# Mutations in a minibinder against a rosid UBN2 domain-containing protein

The starting design was a 63-residue minibinder with two helices and an aspartate-rich stretch between them. It could not be placed reliably on its target, a UBN2 domain-containing protein from rosids. All structures and binding effects were predicted from model-generated interfaces, and none was measured.

Target sequence: MKTLLLAEGLWSIVDKGFSEPADGVELSDEQKRVLETNRINDAKALSKIQNAVSHAIFPRIMGATKAKEAWEILQQEFQGSIKEIAIKLQNLRREFENLKMKDSESMKDYFSRVIDVVNHIKTYGENITDQRIVEKILISLPEKYEYIVAAIEESKYLSSLSMHN

Starting binder: MSKKEKKKELDRILDEMIDEILREYRKSSDDDDDDDDDDDERKAKIRRILAKYLYRYLRVLRQ

Each trial mutated the template, meaning the best binder so far, and was compared with it.

## Trial 1: D11T+I21E+Y25F+K43F

Predicted annotation for D11T+I21E+Y25F+K43F: affinity-reducing. Helix 1 lost a charge at 11, gained one at 21 and lost a hydroxyl at 25, while an aromatic ring replaced a lysine in helix 2. Neither design docked reliably, so contacts could not explain the decline.

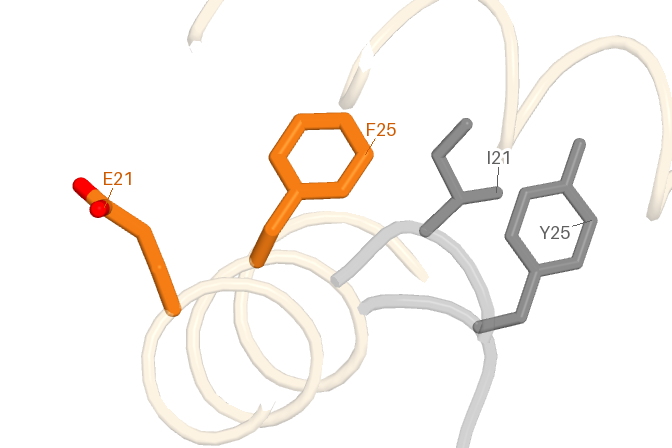
Y25F and I21E, with the old binder laid onto the new pose and no target residue close enough to draw (in close-ups, old side chains are gray, new ones orange and target residues blue). Here and below, any dashes link polar atoms that lie close in one sampled model; the text follows the consensus of the predictions, so the two can differ.

## Trial 2: D11E+Y25L+K43R+Y55A

D11E+Y25L+K43R+Y55A seemed to diminish predicted affinity. The mutations at 11 and 43 preserved charge, whereas the others removed a tyrosine ring from each helix. Placement remained uncertain, and no single cause could be assigned.

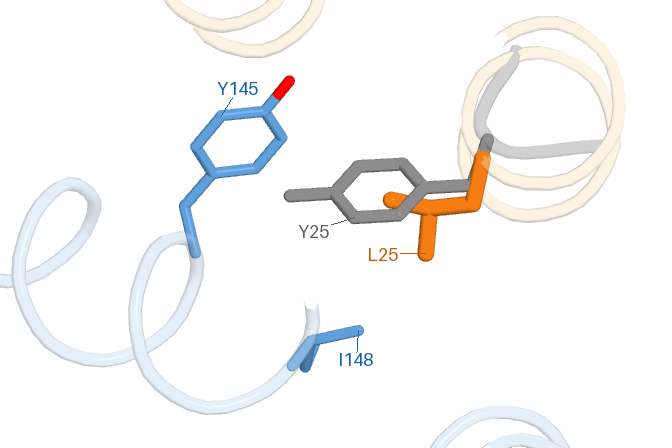
Y25L near target Y145 and I148, with the old binder laid onto the new pose.

## Trial 3: Y55Q+L58H

Variant Y55Q+L58H was annotated as affinity-lowering in the model. Both mutations made helix 2 more polar. Losing hydrophobic surface may have been costly, but there was no dependable pose to confirm it.

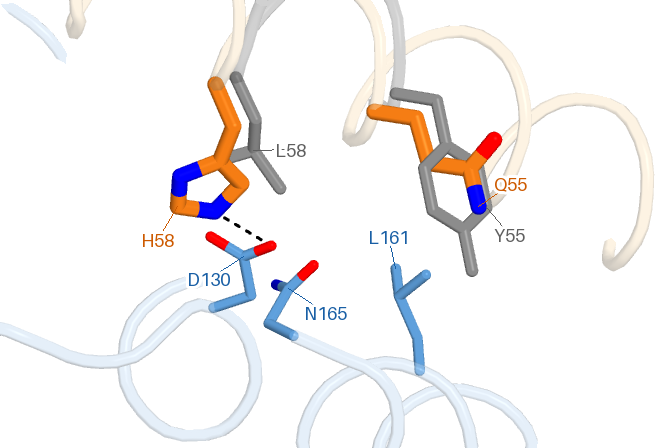
L58H and Y55Q near target D130, L161 and N165, with the old binder laid onto the new pose.

## Trial 4: S29V+R62N

Computed annotation for S29V+R62N: roughly affinity-neutral. Helix 1 gained a branched hydrophobic residue and the end of helix 2 lost a positive charge. Docking stayed unresolved, and the starting design remained the template.

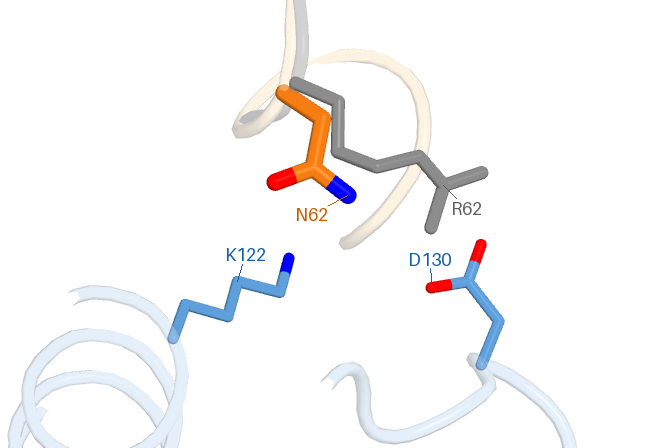
R62N near target K122 and D130, with the old binder laid onto the new pose.

## Trial 5: L22M+Y55P

L22M+Y55P appeared to weaken modelled binding. Methionine kept position 22 hydrophobic, but proline lacks a backbone amide hydrogen and could have distorted helix 2. No reliable interface emerged to test this inference.

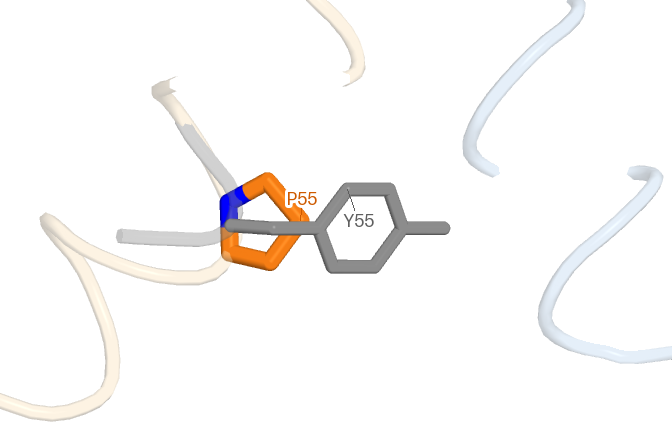
Y55P, with the old binder laid onto the new pose and no target residue close enough to draw.

## Trial 6: Y25R+L58K+L61A+R62D

Variant Y25R+L58K+L61A+R62D was predicted to be affinity-lowering. Three large hydrophobic residues became charged or small, and the charge at 62 was reversed. With the binder still unplaced, these effects could not be separated.

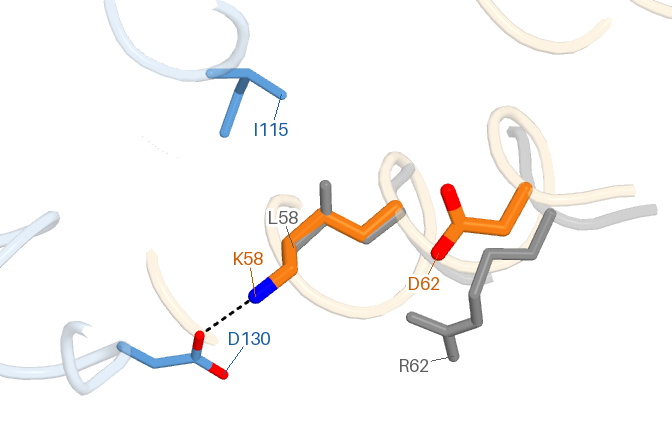
L58K and R62D near target I115 and D130, with the old binder laid onto the new pose.

## Trial 7: L22F+L54Y

Modelled annotation for L22F+L54Y: affinity-reducing. A leucine in each helix became a bulkier aromatic residue. Crowding was possible, although the uncertain docking offered no direct evidence.

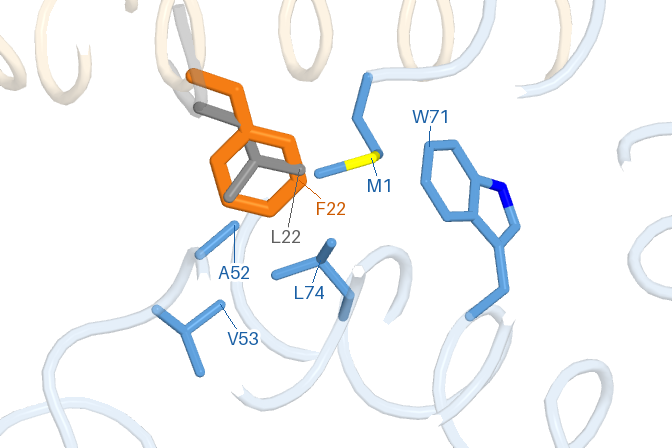
L22F near target M1, A52, V53, W71 and L74, with the old binder laid onto the new pose.

## Trial 8: L22A+K43Q

L22A+K43Q seemed to enhance predicted affinity and became the template. The binder now took up a defined position, yet neither A22 in helix 1 nor Q43 in helix 2 contacted the target consistently. Reduced bulk or the lost charge may have helped indirectly, but the contacts did not explain the gain.

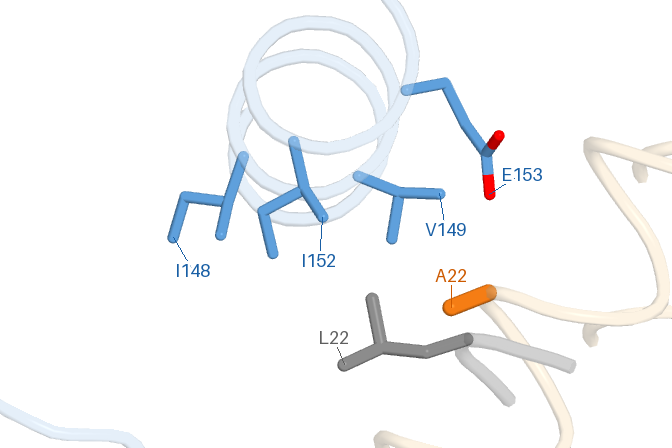
L22A near target I148, V149, I152 and E153.

## Trial 9: I18D+I21V+L50I+L54A

Variant I18D+I21V+L50I+L54A was annotated as strongly affinity-enhancing in the model and became the new template.

The binder shifted on the target. In helix 1, I18 had lacked a consistent partner, whereas D18 lay against target I152. Position 21 moved from target Y145 to I152 on becoming valine. In helix 2, L50 had touched target L138, and I50 extended this contact to M107 and L141. L54 had rested against target F111, V134, I137 and L138, of which A54 kept F111 and V134. The unchanged binder residue Y57 gained contact with target I115.

Smaller side chains at 21 and 54 may have let the helices settle better onto this hydrophobic surface, although no mutation was tested alone.

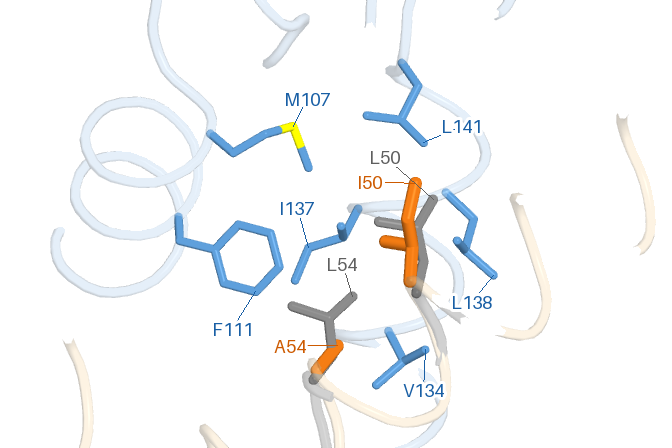
L54A and L50I near target M107, F111, V134, I137, L138 and L141.

## Trial 10: S29V+D39K+Q43H+A54Q

Predicted annotation for S29V+D39K+Q43H+A54Q: strongly affinity-reducing. Positions 29 and 39 had no lasting target contact before or after. H43 retained the packing of Q43 against target Y145 and added a backbone hydrogen bond to it. Q54 reached target I137 as well as F111 and V134, but binder Y57 lost I115. A longer, polar side chain among hydrophobic residues may have disturbed the fit of helix 2, despite the added contacts.

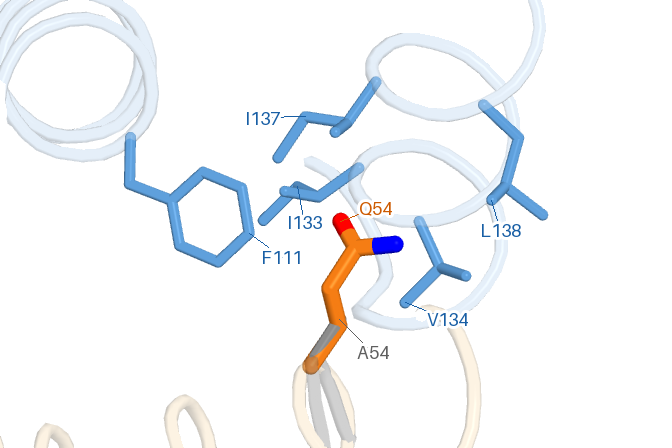
A54Q near target F111, I133, V134, I137 and L138.

## Trial 11: D19N+R47Q+A51S+R62M

D19N+R47Q+A51S+R62M seemed to diminish predicted affinity sharply, and the variant no longer docked reliably. In the template, binder D19 formed a salt bridge with target K156, as did binder R62 with target D130. Binder R47 grazed target L138, and A51 lightly touched V134 and L138. Neutralizing both bridges could have contributed, as could placing a serine hydroxyl beside hydrophobic residues.

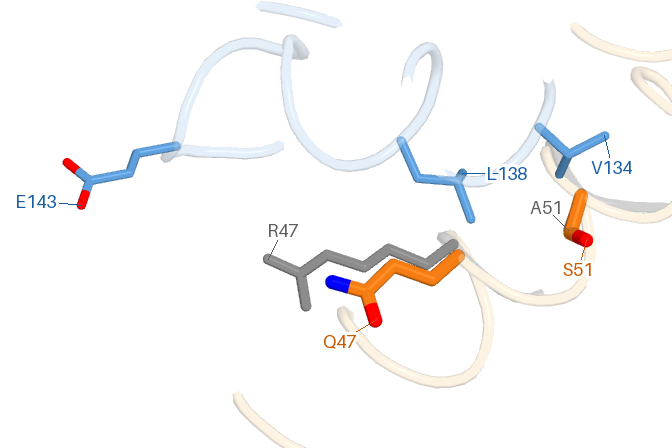
R47Q and A51S near target V134, L138 and E143, with the variant laid onto the earlier design's pose.

## Trial 12: D18V+D39I+R42A+Y57W

Variant D18V+D39I+R42A+Y57W was computed to be affinity-lowering. V18 kept the contact with target I152 and also touched K156, but lacked the negative charge that might complement that lysine. W57 met target F111 and I115, as Y57 had, and positions 39 and 42 still had no consistent partners. Elsewhere, binder I50 lost target M107, while binder R62 packed against target D130 and approached the like-charged K122. The larger ring may have nudged helix 2 out of place.

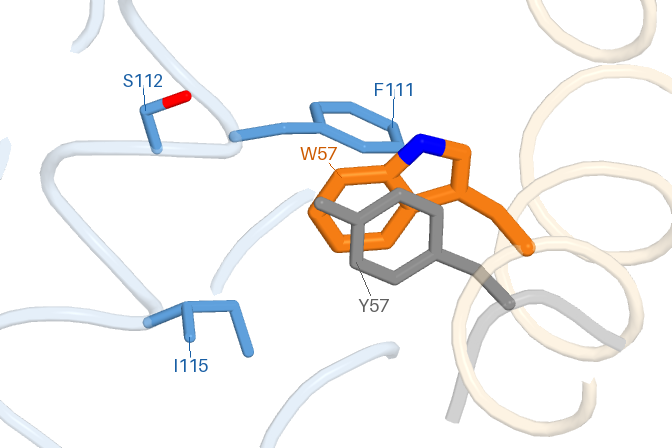
Y57W near target F111, S112 and I115.

## Trial 13: D18P+Q43K+I50L+Y55R

Modelled annotation for D18P+Q43K+I50L+Y55R: strongly affinity-reducing. All four positions had contacted the target: D18 at I152, Q43 at Y145, I50 at M107, L138 and L141, and Y55 at D130, Q131 and V134. The variant had no dependable placement. It put a proline within helix 1, restored the starting residues at 43 and 50, and replaced an aromatic ring with a charged chain, any of which could have mattered.

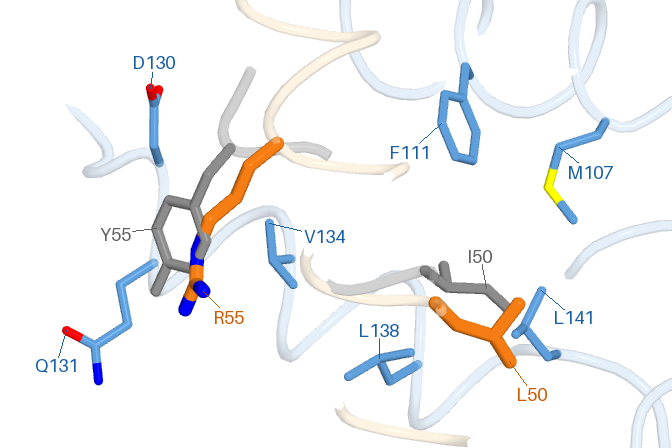
I50L and Y55R near target M107, F111, D130, Q131, V134, L138 and L141.

## Trial 14: A54Q+R62N

A54Q+R62N appeared to weaken modelled binding greatly. The template's A54 had fitted against target F111 and V134, and its R62 had paired with target D130, but the variant could not be placed with confidence. Glutamine at 54 had now featured in two large declines, suggesting a poor match to this hydrophobic site, although the lost salt bridge remained a possible contributor.

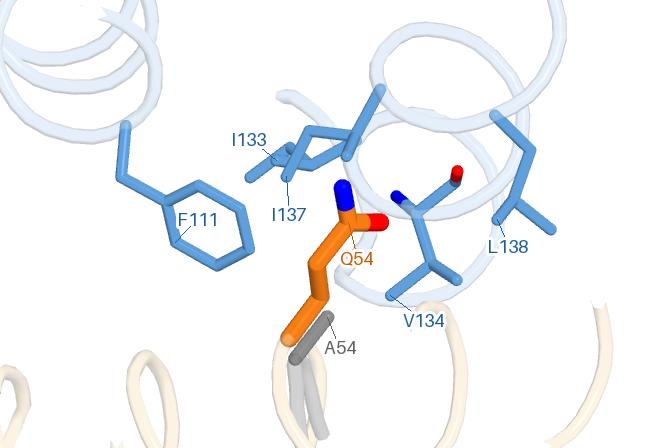
A54Q near target F111, I133, V134, I137 and L138, with the variant laid onto the earlier design's pose.

## Trial 15: K27R+R62N

Variant K27R+R62N was annotated as roughly affinity-preserving in the model, and the template was retained. Position 27 in helix 1 made no regular target contact with either residue. N62 replaced the salt bridge to target D130 with a hydrogen bond, which apparently sufficed. This tolerance pointed to A54Q as the likelier cause of the decline in trial 14.

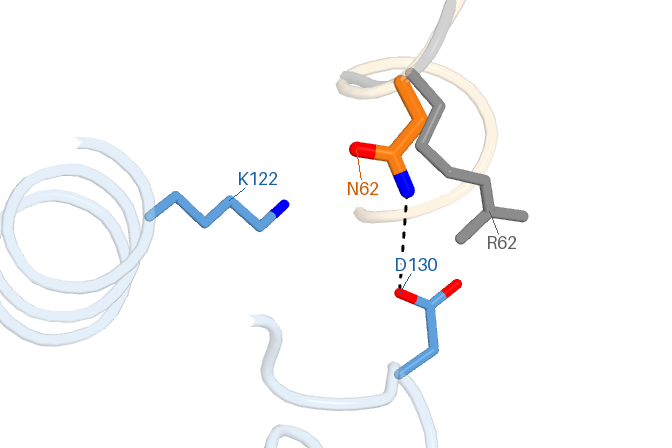
R62N near target K122 and D130.

## Trial 16: L14Y+M17Y+I46A+R62M

Computed annotation for L14Y+M17Y+I46A+R62M: strongly affinity-reducing. Binder L14 had packed against target K108 and F111, M17 against M107 and F111, and I46 against Y145. The variant lost its defined pose. Two tyrosines may have crowded target F111, while alanine offered less surface to Y145 and methionine could not replace the polar interaction with D130.

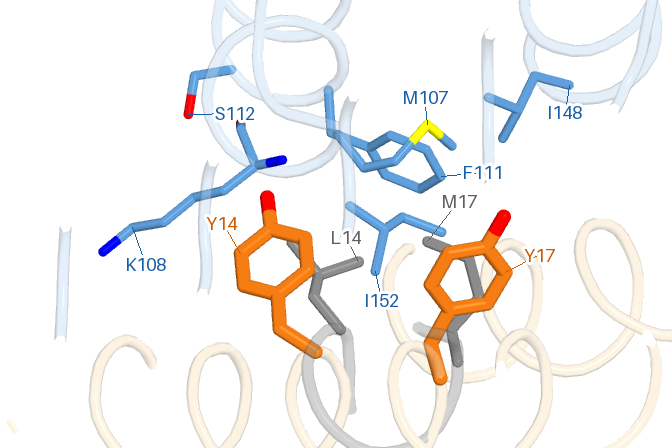
L14Y and M17Y near target M107, K108, F111, S112, I148 and I152, with the variant laid onto the earlier design's pose.

## The final design

The best design came from trial 9 and carried I18D+I21V+L22A+K43Q+L50I+L54A. It had a confidently modelled interface and was predicted to bind far better than the start.

Final binder: MSKKEKKKELDRILDEMDDEVAREYRKSSDDDDDDDDDDDERQAKIRRIIAKYAYRYLRVLRQ

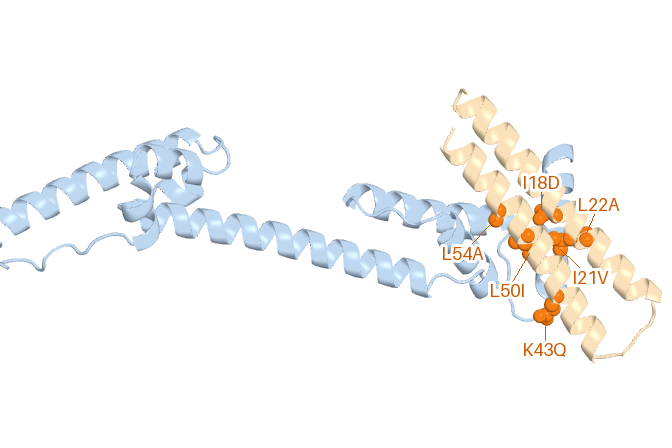
The whole final complex, with the target pale blue, the binder pale orange and side chains that differ from the start as orange spheres.

## What the predictions favor for this target

The predictions favored two helices covering a largely hydrophobic surface, though all mutations were made in combination and individual preferences remain inferences.

At the center, aliphatic binder residues L14, M17, I50 and the small A54 covered target M107, F111, V134, L138 and L141. Further along helix 2, Y57 and L61 met target I115, Y55 lay across D130, Q131 and V134, and L58 touched D130 and I133. On the other side, binder D18 and V21 met target I152, Q43 and I46 met Y145, and Y25 lay against E146 and V149. A small residue at 22 accompanied the first defined pose.

Around this core, the favored design paired acidic D11 and D19 with target K108 and K156, although binder K7 also sat near the like-charged K108. Position 62 appeared to suit a hydrogen-bond donor for target D130, either arginine or asparagine.

The predictions argued most clearly against glutamine at 54. More tentatively, they disfavored bulkier aromatics at 14, 17, 22, 54 and 57, prolines within the helices, and loss of hydrophobic side chains at 46, 55 and 58.